# Side-chain changes in a minibinder against electron transfer flavoprotein subunit alpha

The target is electron transfer flavoprotein subunit alpha from Syntrophomonas wolfei subsp. wolfei.

Target sequence: MAGTWIFVEQRDGNIRKVTFEMLSEAKKFGDEVAAVVFGKGVEALAPEFAKYGADKVYVVEDDVFANYNTGAYVAQMVAMINEFKPNAVLFAHTFNGRDFASRLAQKLQLGLATDAIKVEVSAGKGVFTRAIYAGKALAKVEVAGEPVLGTIRPGVCEVGNTAGAGAVVKPAVAATAADVYQTVKSFVPTVSARPELTEADVVVSGGRGCKGPDGIKLVEQLADLLGAAVGGSRASIDSGWLGHELQVGQTGKVVNPNLYVAAGISGAIQHLAGMSSSKFIAAINTDTEAPIFNVSDFGVVADLFKVIPTLVSELKK

Starting binder sequence: MIKFIDTPEDAFFFLADLLFSVFDEEEAVKILRKAHKKINKNTKVKIRLFNKDGKEYDFEDDDE

All structures and changes in binding described here are computed predictions, untested by experiment.

## The N-terminal loop and the helices

The first mutant carries I2K and F4W, and the modelled interface improves. Binder F4 rests against target F95 and R98; W4 keeps both and also reaches H93 and T94. Position 2 gives up only a glancing contact with target L225, L226 and G227. The broader indole ring is the likelier source of the gain, although the changes are not tested separately. This mutant becomes the parent, the best design so far and the base for further changes.

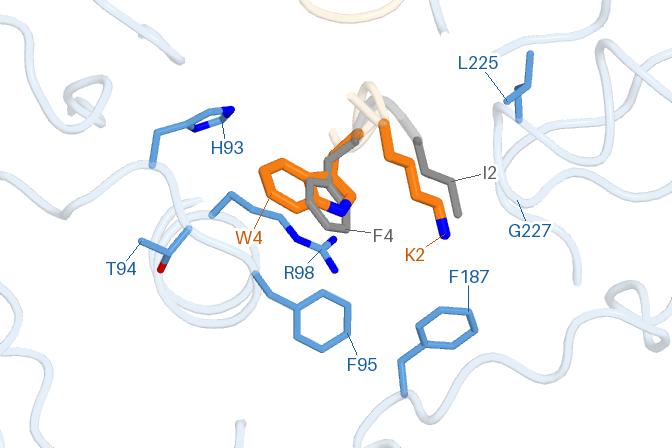
F4W and I2K with target H93, T94, F95, R98 and L225, showing old side chains in gray, new ones in orange and target residues in blue. Each close-up shows one of several predicted models, with close polar atoms joined by dashes; only those that persist from model to model count as bonds in the text.

With W4Y and L18D, the modelled interface deteriorates. The smaller tyrosine keeps target F95 and R98 but loses H93 and T94. In the binder's first helix, L18 packs against target V307 and L311, whereas aspartate only grazes L311 and L315. A carboxylate suits such nonpolar neighbours poorly, so either change may be costly. The parent stands.

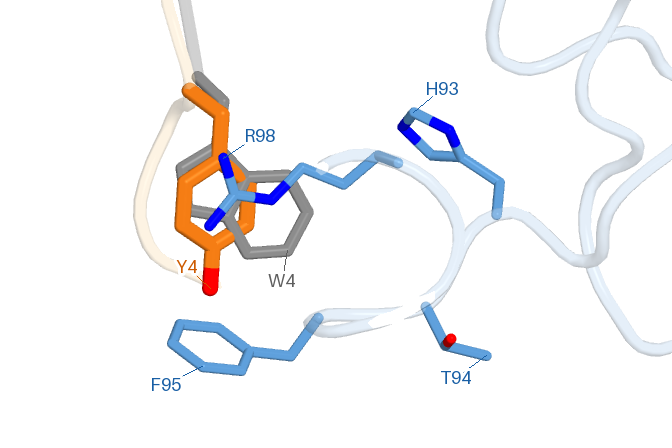
W4Y beside target H93, T94, F95 and R98.

P8L and F20T come next, and the modelled interface deteriorates sharply. In the parent, P8 lies against target K279, and F20 covers target I132, Y133 and A137. The mutant cannot be placed reliably, so its contacts are unknown, though threonine would offer far less surface than the ring it replaces. Neither change is kept.

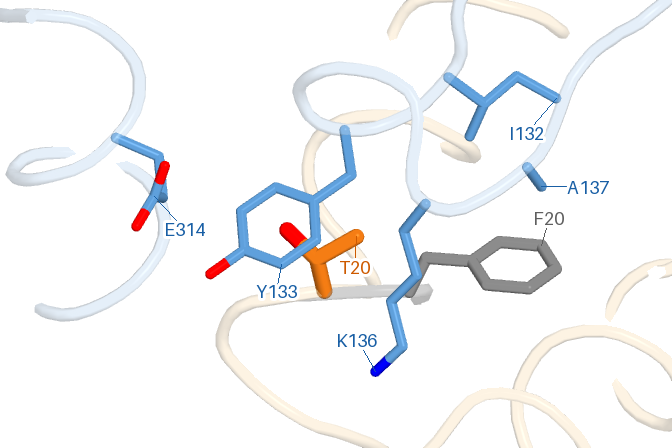
F20T, with the mutant laid onto the parent's pose, near target I132, Y133 and A137.

When M1R is paired with N40Q, the modelled interface improves. Binder M1 only brushes the target's C-terminus, while R1 forms a salt bridge with target D115, despite the like charge of R153 nearby. Binder position 40 makes no steady contact before or after. The new ion pair may explain the gain, and both changes pass into the parent.

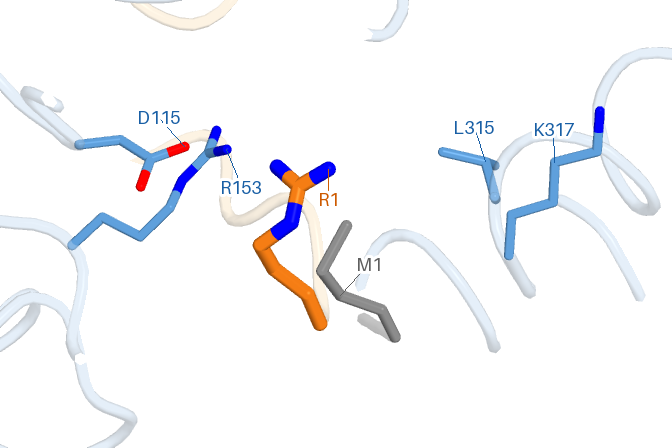
M1R with target D115, R153, L315 and K317.

The mutant with W4F and I5F shows a large deterioration of the modelled interface. Binder F5 meets target V202 and L259, just as isoleucine does. Binder F4, however, leaves the tryptophan's site for target L226 and L315, with only a backbone hydrogen bond to R98. Since F4 lies against target F95 and R98 in the starting design, its bulkier neighbour may help displace it here. The parent is retained.

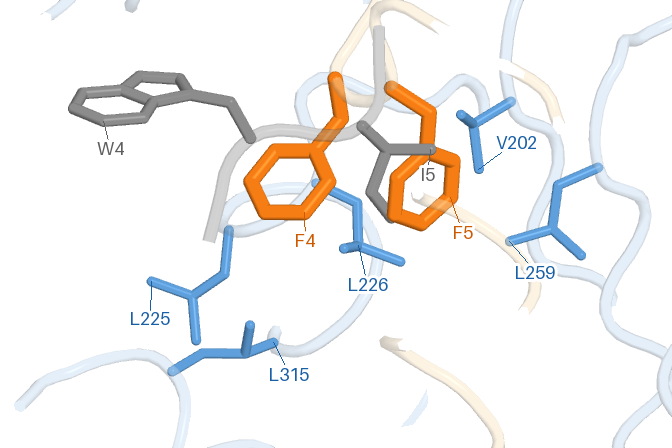
W4F and I5F, with the parent laid onto the new pose, near target V202, L226, L259 and L315.

Combining K3R with E25Q makes the modelled interface deteriorate. Binder K3 touches target L315 and sits near R153; arginine loses that packing and still faces a positive charge, now target R130. Binder position 25 loses a faint contact with target K136. Farther away, binder V45 parts from target V141 and V143 while binder K44 gains hydrogen bonds, so the cause is hard to locate. Both changes are dropped.

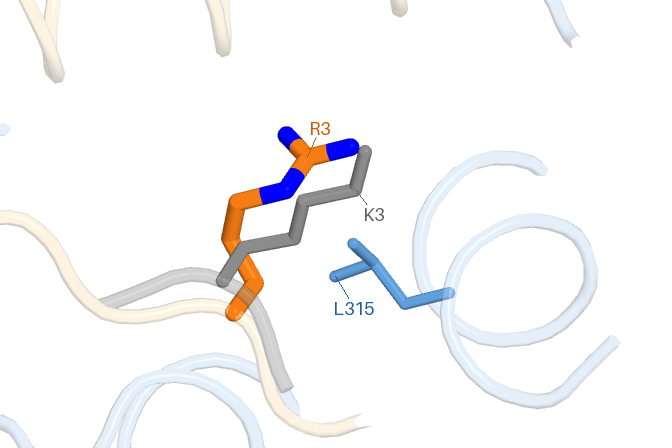
K3R beside target L315.

## The helical face

The next mutant has L19A and A35I, and its modelled interface improves. In the second helix, A35 scarcely reaches target F280 and D297, while the larger isoleucine packs against both, plausibly filling a gap. Shortening binder L19 removes most of its contact with target F298, but binder F23 now meets that ring and may compensate. This mutant is the new parent.

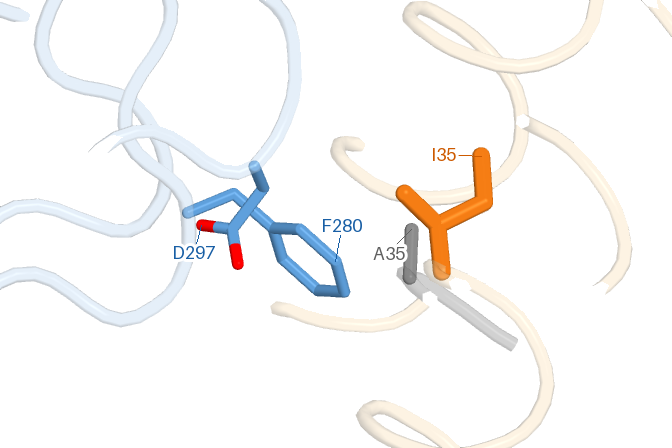
A35I beside target F280 and D297.

Under L15S and F23I, the modelled interface deteriorates severely, and the parent stays. Binder L15 lies among target L259, F280 and F298, and binder F23 also touches F298. No dependable pose emerges for the mutant. A small polar serine is probably a poor match for this hydrophobic cluster, though losing the ring at 23 may matter too.

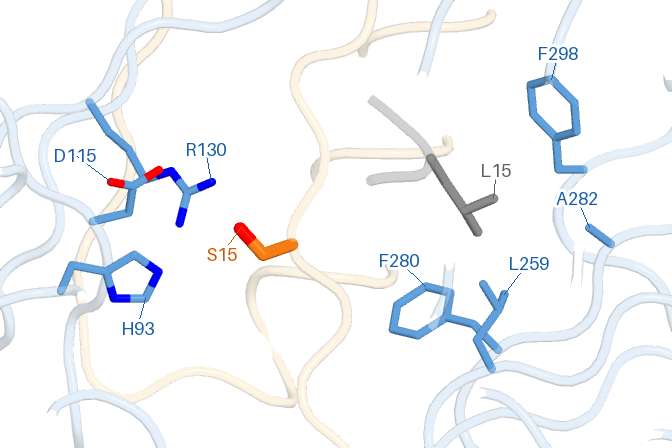
L15S, with the mutant laid onto the parent's pose, near target L259, F280 and F298.

L15F with L18A brings a steep deterioration of the modelled interface. Binder F15 keeps the leucine's partners and adds target A282 and D297, while binder A18 retains target F298 but loses L311. Binder F12 also separates from target F280. A side chain with more contacts does not guarantee a better fit: the ring may crowd the helix while alanine leaves a hollow. Both leucines are kept.

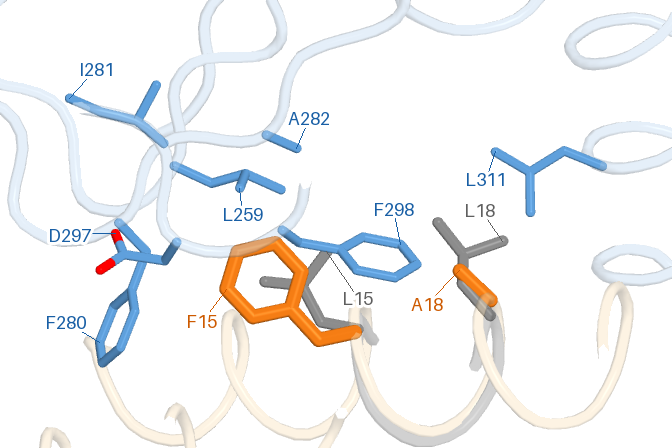
L15F and L18A among target L259, F280, A282, F298 and L311.

R1Y and L18M leave the modelled interface essentially unchanged. Methionine, nonpolar and close to leucine in size, preserves the contacts with target F298 and L311. In the current parent, R1 has no salt bridge and merely skims target D224, L225 and G227; tyrosine skims only L225. Position 1 therefore looks loosely held. The parent is not replaced.

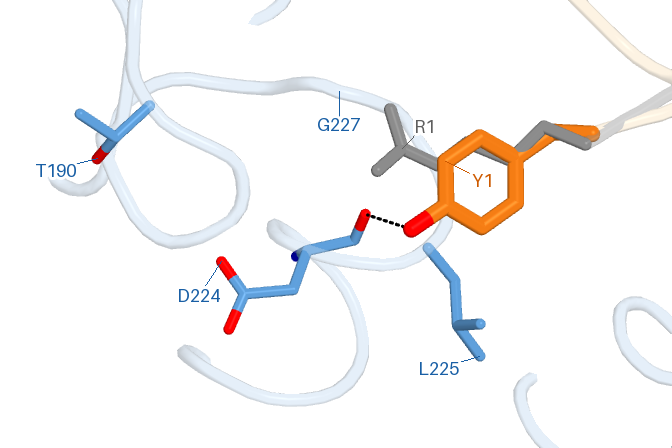
R1Y near target D224, L225 and G227.

## The helices and the strand region

With K38R and K44H, the modelled interface deteriorates greatly. Binder R38 keeps the lysine's salt bridge to target D297, its packing against F280 and its hydrogen bond to the K279 backbone, and adds one to the S278 backbone. Binder position 44 shifts from target Q109 and L110 to L110 and G111. These local contacts do not explain the result, although binder W4 loses target H93 and T94 elsewhere. The mutant is set aside.

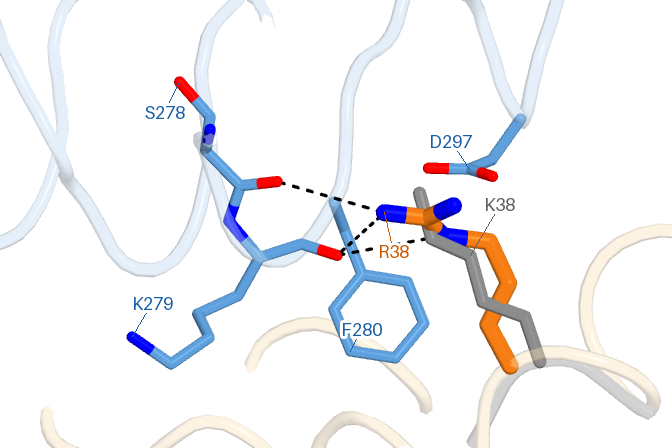
K38R beside target S278, K279, F280 and D297.

F20V is then combined with V45K, and the modelled interface deteriorates markedly. Binder V20 touches target Y133 and A134 but gives up I132, K136 and A137. Binder K45 retains the valine's contacts with target G111, V141 and V143 and hydrogen bonds to the L112 backbone. That bond may not repay the lost ring and the cost of placing a charge among nonpolar groups. Neither change is carried forward.

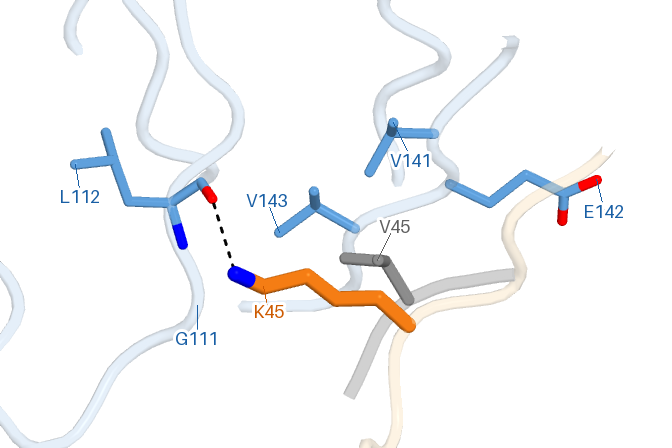
V45K, with the parent laid onto the new pose, near target G111, L112, V141 and V143.

In the mutant bearing F14P and A16E, the modelled interface deteriorates sharply. The parent's F14 nestles against target L226, L259 and L315, and its A16 meets target I132. The mutant's placement is too uncertain to give contacts. Proline lacks the amide hydrogen needed within a helix, and glutamate would bring charge to a nonpolar contact, so either could be responsible. The parent remains.

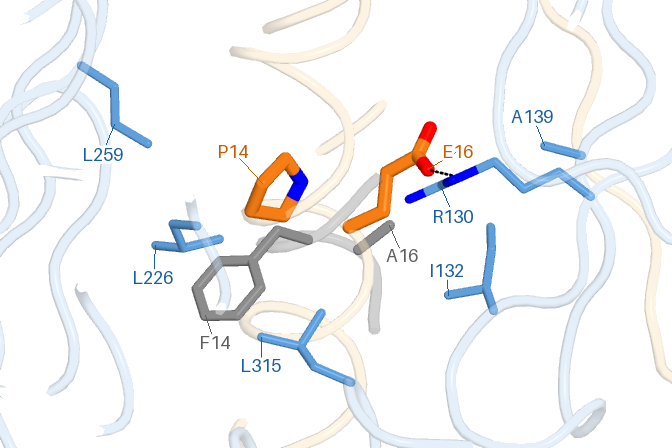
F14P and A16E with target I132, L226, L259 and L315.

After I31V and L49A, the modelled interface deteriorates substantially. Binder position 31 touches target F298 with either side chain. On the binder's strand, L49 packs against target A139, whereas alanine hardly reaches I132, L138 or A139. Lost packing beside the paired strands is a reasonable explanation, though contacts along the first helix also shift. Both changes are discarded.

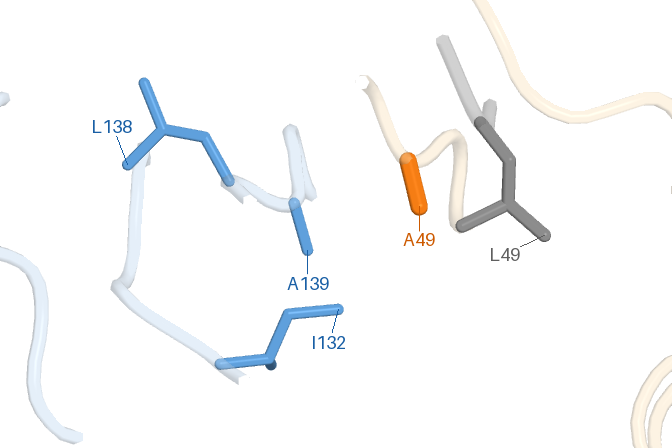
L49A near target I132, L138 and A139.

D10P together with L49Y causes a large deterioration of the modelled interface. In the parent, D10 hydrogen bonds to target T114 and L49 rests on target A139; the mutant has no reliable predicted arrangement. Proline cannot make that bond and may distort the helix, while tyrosine may be too bulky for the leucine's place. The parent is kept.

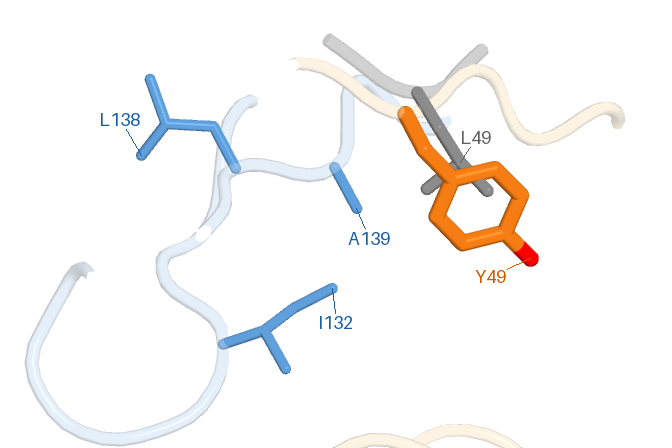
L49Y near target I132, L138 and A139.

## The interface as a whole

The best design carries M1R, I2K, F4W, L19A, A35I and N40Q, and its modelled interface is confidently predicted and greatly improved over the start.

Final binder sequence: RKKWIDTPEDAFFFLADLAFSVFDEEEAVKILRKIHKKIQKNTKVKIRLFNKDGKEYDFEDDDE

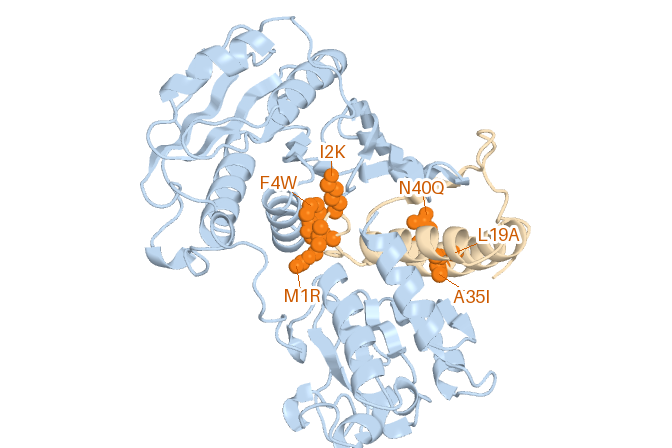
The final complex, with the target pale blue, the binder pale orange and side chains that differ from the start as orange spheres.

Because every mutant combines two changes, the preferences of single positions are inferences. The predictions favor a broad ring, tryptophan, at binder position 4, against target H93, T94, F95 and R98. They also favor a hydrophobic helical face, with binder F14, L15, L18 and I35 covering the surface around target L259, F280, F298 and L311. Methionine appears tolerated at 18, and alanine at 19 alongside I35.

Along the target segment from I132 to V143, the favored binder has an aromatic ring at 20 and aliphatic side chains at 45 and 49, while K46, R48 and F50 pair with the target strand through their backbones. It also retains salt bridges from binder D6, K38 and R48 to target R98, D297 and E142, respectively, and the hydrogen bond from binder D10 to target T114.

The predictions disfavor shrinking the side chains at binder positions 4, 15, 18, 20 and 49, putting charge at the nonpolar contacts made by 16, 18 and 45, and introducing proline at 10 or 14. Extra bulk looks most useful where a side chain falls short of the target, as at 4 and 35, and risky where it already packs, as at 5 and 15.